Designing an antibody Fv against tail protein X

The target, tail protein X from Pseudomonadota: MTKRDPINYRVRNGERLDQIIYRHYDIKSDELSDILEFIYVSNPHLAAIKQPFKTPLTIFLPSLPELVKSQGVNLWD

The starting Fv: VH: QVQLVQSGSEVKKPGASVTVSCKASGYNFLNSLMHWVRQAPGQGLEWIGWIAPGYGAANYGQKFEDRVSMTRETSISTAYMELRSLRSDDTAVYYCLTRVFTRGKSFYYWGQGTLVTVSS VL: DIQMTQSPSTLSASVGDRVTITCRASQTVHYSLAWYQQKPGKAPNILIYKASKLANGVPARFSGGGSGTEFTLTISGLQPDDFATYYCQQYLFMPLTFGQGTKVEIK

Folding the sequences together gives this model.
């Protein structure tokens, strides 16, 4: 997994969460749903927001190691 | 080991409400979304909604939005789904399911199912 | 919502046959596709996740393929225990959506 510094990302009109995550984390496409789960857990306000997104909207994108640790994912296996 | 244990079957009359519980063990309840799905007799699988247990925020399918409530009690790692204003076509087996990440694997674990029968 | 279309709806086969079930998504779900086996009165059992990875304890005669919008489940050397209904499921987008099911029956 590629590390990235945490950011608060200001969404562009018409984006979907999967596009944002795929671009930001530079991950393999088979890891996408794993990261999306953590993003929903980290951003409770997204529960009620339809996609594609409309502005204004800010999404917290944590670092992959921090996101992974907080969700209990076991990376040493 | 990951386990989701659901409450027992229910028989209800039209217009009543039902609450199905789902007790989780073997993983951190707060770290995964809990989904609810149902299956009418002889039919396919239909998604109802999900709850994020840590914050209690929920998202419901449009079909269920005005009749369903999802809640949880974190101290006992238990999720609840209430369906109100029951109709006969709500007769189905209701499942809870969650995706748990262990040893680089991430697939859904399912509760055993709860049969809800709605009949006059 | 992502529509998942399975084919065929029903498949008649004999023990030992090689069978293939297809699943098409209405837009790309990348690799976020699971296959389940379900027998009457039971919860669905996971077979395949991430399009091609076998879940714990699943026999090697089951295999998954594809990505994006087109996926397959293949059973090589059908066994008596394999006569069941099979569902594909995408889990990239909410709501989670399932194929309509494929019933595999004894010929």

The site is mostly helical, centred on S29 to V41, where acidic D30, D34 and E37 lie among nonpolar residues such as L32, F38 and Y40. D18, P44 and A47 flank this stretch. Antibody residues are labelled HC (heavy chain) or LC (light chain) and numbered sequentially along each chain; unlabelled residues are the target's. All structures and binding effects come from computer models, not measurements. Each mutant is built on and compared with the working design, the best so far.

1. Is the HC R103G + LC K53R mutant a stronger binder? Prediction: yes, stronger. LC K53 in CDR-L2 only grazes D30, whereas arginine forms a salt bridge there, perhaps through its longer reach. HC R103 in CDR-H3 barely meets the target, so glycine sacrifices little contact. Either substitution could be responsible, and both enter the working design.

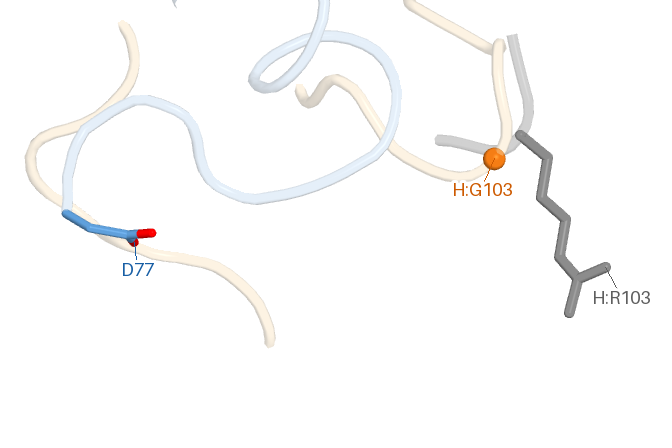
HC R103G near target D77, with the old side chain gray, the new one orange and target residues blue. Dashes in these pictures mark polar contacts in a single prediction; the text counts only contacts that most of the models share.

2. If HC L30Q + HC F101M were made, would you call the result stronger or weaker? Prediction: neither; comparable to before. HC 30 in CDR-H1 skims V41 either way. In CDR-H3, methionine preserves the packing of HC F101 on D34 and E37, trading Q71 for F38 and L75. A flexible nonpolar side chain seems an adequate stand-in, but the working design stays unchanged.

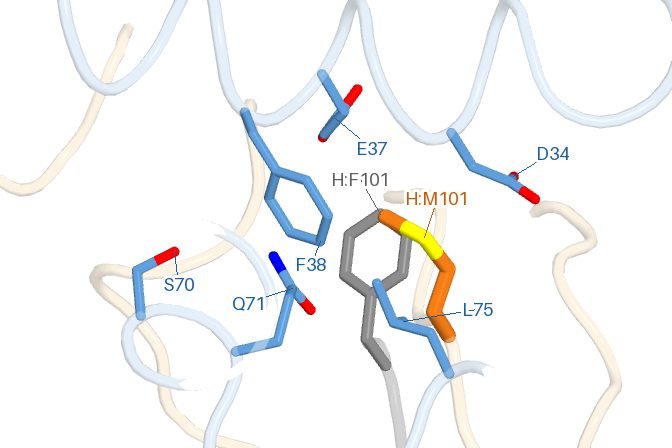
HC F101M with target D34, E37, F38, Q71 and L75.

3. Would you expect HC R99G + LC L92Q to help the binder engage the target? Prediction: no, it should hinder engagement severely. No reliable pose emerges. Glycine removes the side chain that HC R99 in CDR-H3 uses to bond with S33 and D34, while glutamine puts a polar group where LC L92 in CDR-L3 packed against L32, S33 and L36. Either loss might be costly.

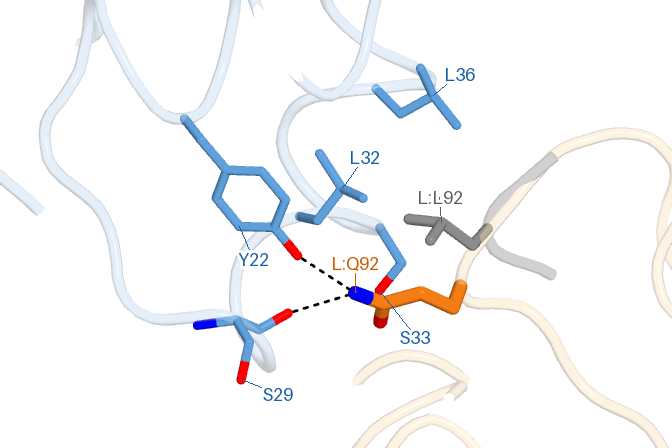
LC L92Q with target L32, S33 and L36.

4. Is the HC L33F + HC F101R mutant a stronger binder? Prediction: no, weaker. HC R101 gains a salt bridge to E37, but the pose shifts. HC 33 in CDR-H1 keeps its packing yet loses its backbone hydrogen bond to E37, and HC R99 and HC S106 lose hydrogen bonds to S33 and D34. Adding positive charge near this acidic surface is apparently no guarantee.

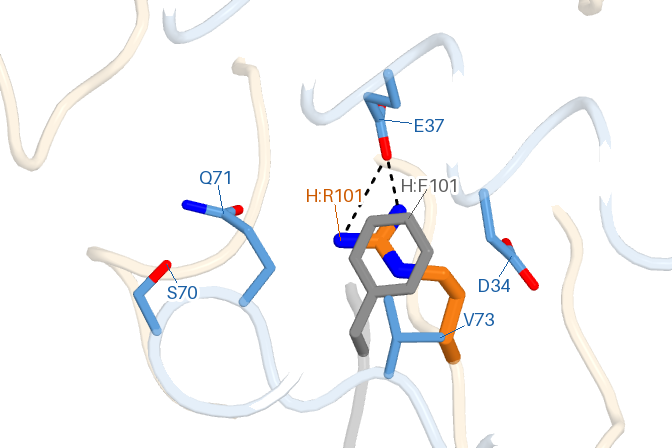
HC F101R with target D34, E37, Q71 and V73.

5. Would LC H30L + LC F93Y give a stronger or weaker binder? Prediction: stronger. Leucine in CDR-L1 packs on S29 and L32 as histidine did. In CDR-L3, LC F93 merely rested against D18, while tyrosine's hydroxyl allows a hydrogen bond. That bond may contribute, although the pose also shifts and LC L92 leaves L36. Both substitutions are kept.

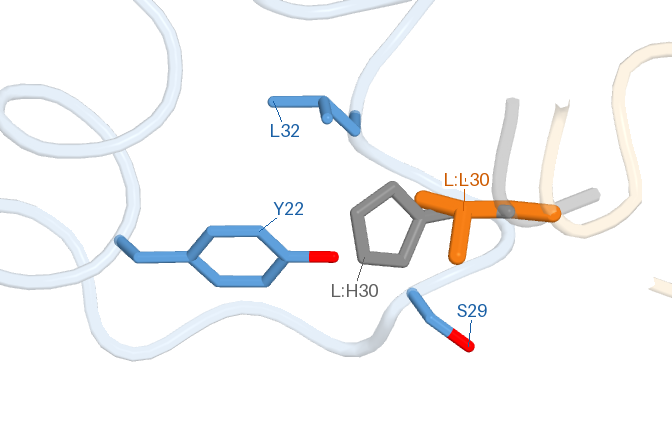
LC H30L with target Y22, S29 and L32.

6. Should HC F101W + LC Y31F + LC Y91Q help engagement? Prediction: no, it should hinder it. Tryptophan hydrogen-bonds to D34 and reaches I35, F38, L64 and P65, but the pose moves. LC 31 loses S29, LC Q91 scarcely meets S33 where tyrosine packed, and LC S32 loses its hydrogen bond to S33. The weakened light-chain contacts may outweigh the larger ring's gains.

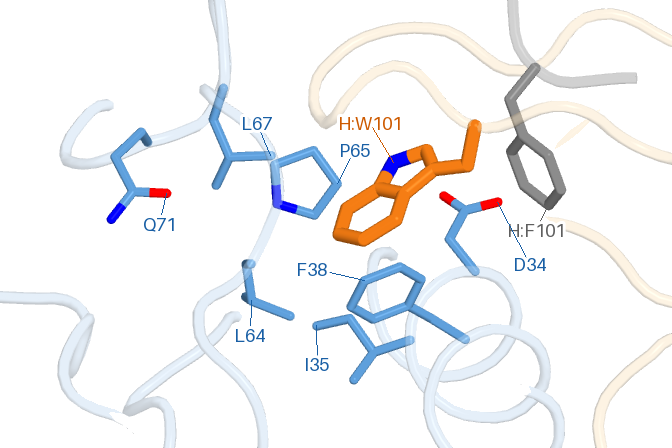
HC F101W with target D34, I35, F38, L64 and P65.

7. Is the HC F101Y + LC L92E mutant a stronger binder? Prediction: no, much weaker. Tyrosine hydrogen-bonds to the D34 backbone but gives up packing on E37 and L75. Glutamate at LC 92 loses S33 and sets a charge against nonpolar L32, on an already acidic face, which is plausibly unfavorable. The salt bridges from HC R99 to E37 and LC R53 to D30 also disappear.

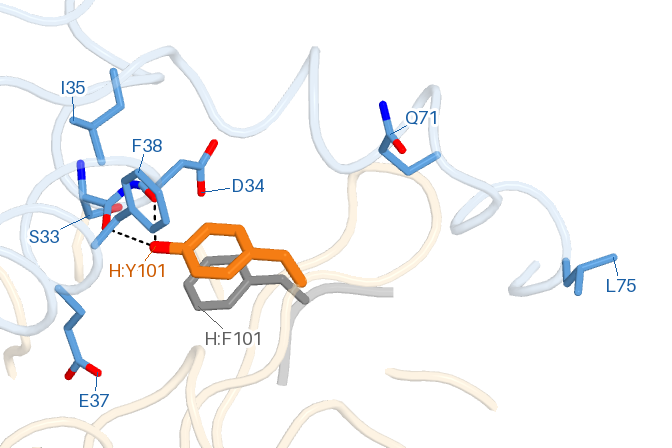
HC F101Y with target D34, E37, F38 and L75.

8. With HC F101W + HC G103P + HC S106A, would you call the binder stronger or weaker? Prediction: weaker. Tryptophan packs on D34 and L67 instead of D34, E37 and L75, and HC R99 loses its salt bridge to E37. The other two positions make little contact before or after, though proline could restrict the shape of CDR-H3.

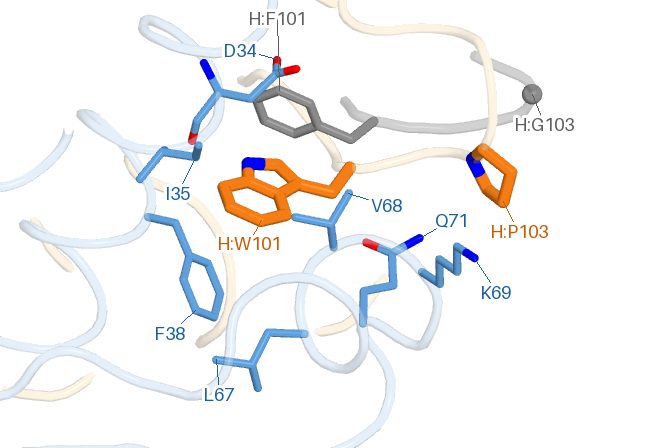
HC F101W + HC G103P with target D34, F38, L67 and Q71.

9. Would you expect LC Y91D + LC L92F to help engagement? Prediction: no, it should hinder it. Phenylalanine keeps L32 and reaches D18, but neither new residue packs on S33 as its predecessor did. The pose shifts, and HC R99 again loses its salt bridge to E37. A snug CDR-L3 fit around S33 may help position both chains.

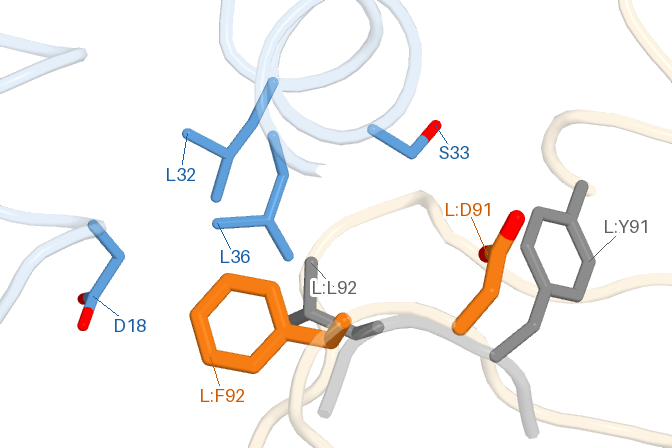
LC Y91D + LC L92F with target D18, L32, S33 and L36.

10. Is the HC S32Y + HC A52N + HC T102S mutant a stronger binder? Prediction: yes, stronger. In CDR-H2, HC A52 had no stable contact, whereas asparagine's amide hydrogen-bonds to the V41 backbone. HC Y32 only brushes the target, and HC 102 loses a faint touch on V73. The new bond is an appealing explanation, though not tested alone. All three substitutions carry forward.

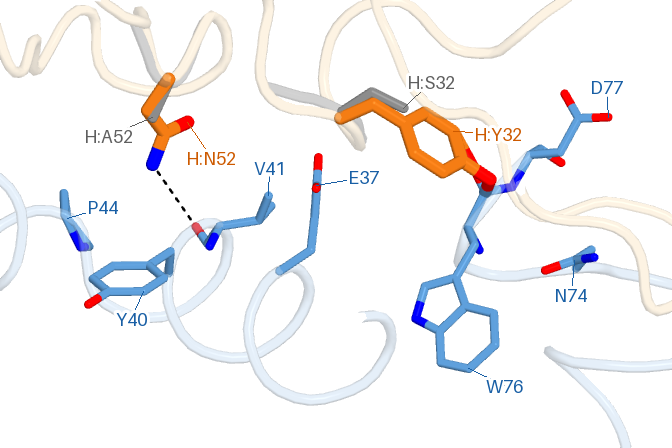
HC S32Y + HC A52N with target E37, Y40, V41 and N74.

11. Would HC N59S + HC R99E leave the binder stronger or weaker? Prediction: far weaker. The model finds no dependable pose. HC R99 formed salt bridges with D34 and E37, which glutamate would be expected to repel. Shortening HC N59 in CDR-H2 also puts its hydrogen bond to the A47 backbone at risk.

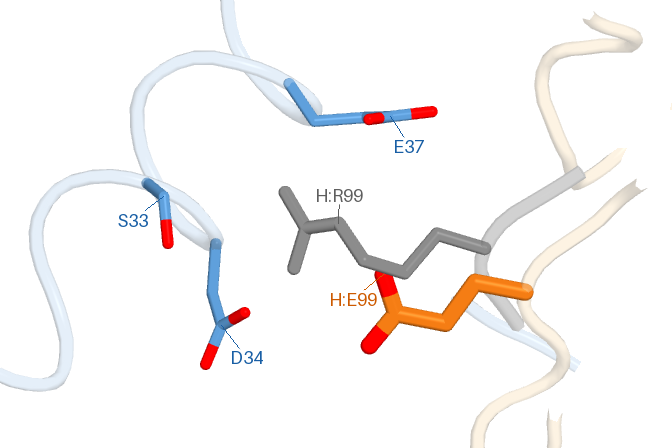
HC R99E, overlaid on the earlier design's pose, with target S33, D34 and E37.

12. Should HC N28D + HC Y32H + HC Y55I help engagement? Prediction: no, it should hinder it greatly. Again the pose is uncertain. HC Y55 in CDR-H2 packed on P44, and aromatic rings often suit proline. Aspartate at HC 28 adds negative charge near D77. Still, both replaced CDR-H1 residues barely met the target, so contacts do not fully explain so large a drop.

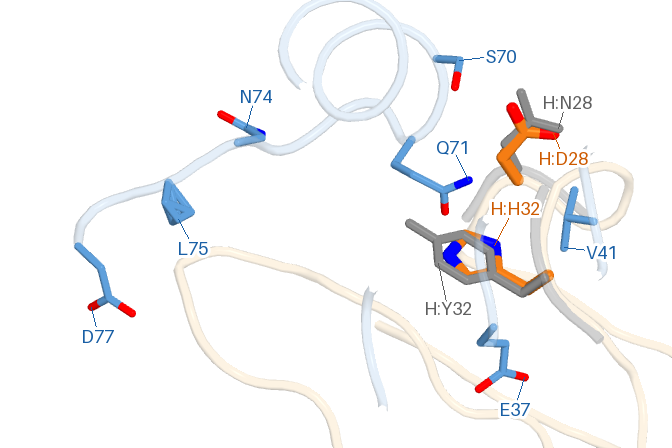
HC N28D + HC Y32H with target E37, V41, N74 and D77.

13. Is the HC M34L + HC R99K + HC V100E mutant a stronger binder? Prediction: yes, stronger. Lysine keeps the positive charge and the D34 salt bridge, hydrogen-bonds to S33 and packs on E37. E37 now hydrogen-bonds to HC H35 instead of the HC L33 backbone, and HC F101 moves onto F38. HC 34 and HC 100 make no lasting target contact, so any effect of theirs is probably indirect. All three join the working design.

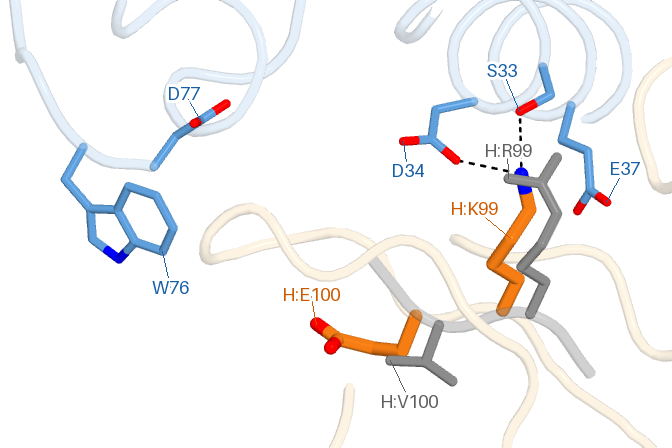
HC R99K + HC V100E with target S33, D34 and E37.

14. If HC N52A + HC K99R + HC S102T were made, would the result be stronger or weaker? Prediction: weaker. These restore three starting residues. Arginine regains the E37 salt bridge, but alanine packs on P44 and cannot replace asparagine's hydrogen bonds to the Y40 and V41 backbone. HC N59 also loses its bond to A47, while HC 102 stays peripheral. These backbone bonds may matter more than another ion pair.

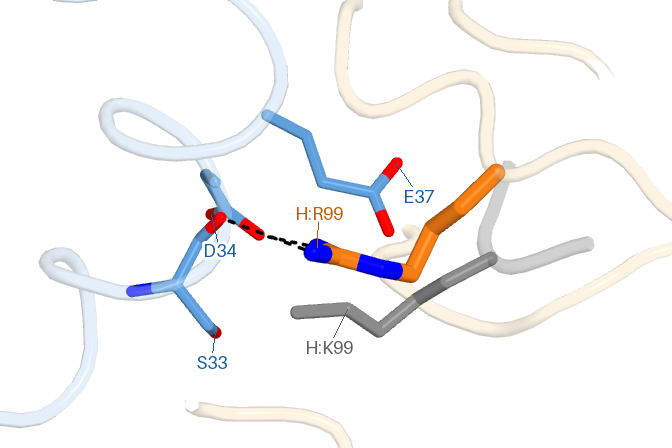
HC K99R with target S33, D34 and E37.

15. Would you expect HC A58P + LC L30T + LC L92A to help engagement? Prediction: no, it should hinder it. Threonine gains a hydrogen bond to the S29 backbone, and HC 58 grazes A47 as before. Alanine, however, seems too short to reproduce the packing of LC L92 on L32 and S33, and LC S32 loses its hydrogen bond to S33.

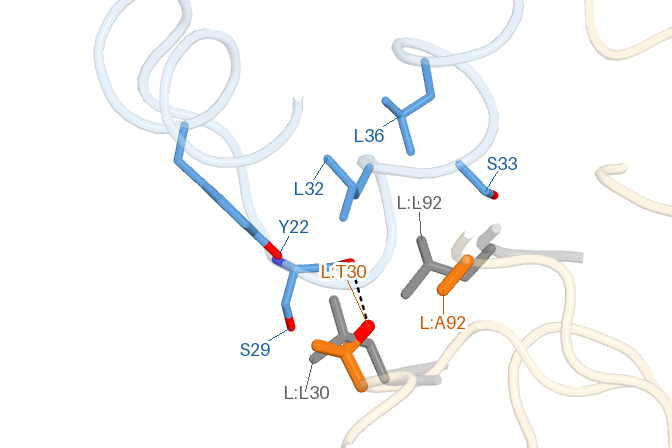
LC L30T + LC L92A with target S29, L32, S33 and L36.

The best design overall is mutant 13, predicted to bind far better than the start, with a confidently modelled interface. It carries HC S32Y + M34L + A52N + R99K + V100E + T102S + R103G and LC H30L + K53R + F93Y.

Its sequence: VH: QVQLVQSGSEVKKPGASVTVSCKASGYNFLNYLLHWVRQAPGQGLEWIGWINPGYGAANYGQKFEDRVSMTRETSISTAYMELRSLRSDDTAVYYCLTKEFSGGKSFYYWGQGTLVTVSS VL: DIQMTQSPSTLSASVGDRVTITCRASQTVLYSLAWYQQKPGKAPNILIYKASRLANGVPARFSGGGSGTEFTLTISGLQPDDFATYYCQQYLYMPLTFGQGTKVEIK

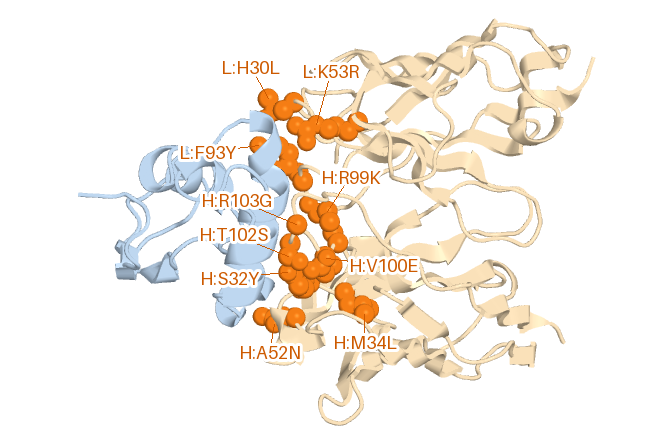
The final complex, with the target pale blue, the binder pale orange and side chains that differ from the start as orange spheres.

What does this target want? Since substitutions always came in groups, single-position preferences are inferences. The predictions favor well-placed positive charges: lysine at HC 99 facing D34, with arginine also workable, and arginine at LC 53 facing D30. They favor hydrogen-bond donors too: HC N52 and HC N59 for the backbone at Y40, V41 and A47, LC Y93 for D18, LC S32 for S33, and HC H35 and HC Y108 for E37.

Around these, they favor close packing from leucine at LC 92 on L32 and S33, tyrosine at LC 91 on S33, phenylalanine or perhaps methionine at HC 101 on D34 and F38, and HC L33, HC W50 and HC Y55 along E37 to A47. They argue against removing or reversing the charge at HC 99, replacing LC L92 or LC Y91, and putting larger or charged side chains at HC 101, even when these offer a new bond.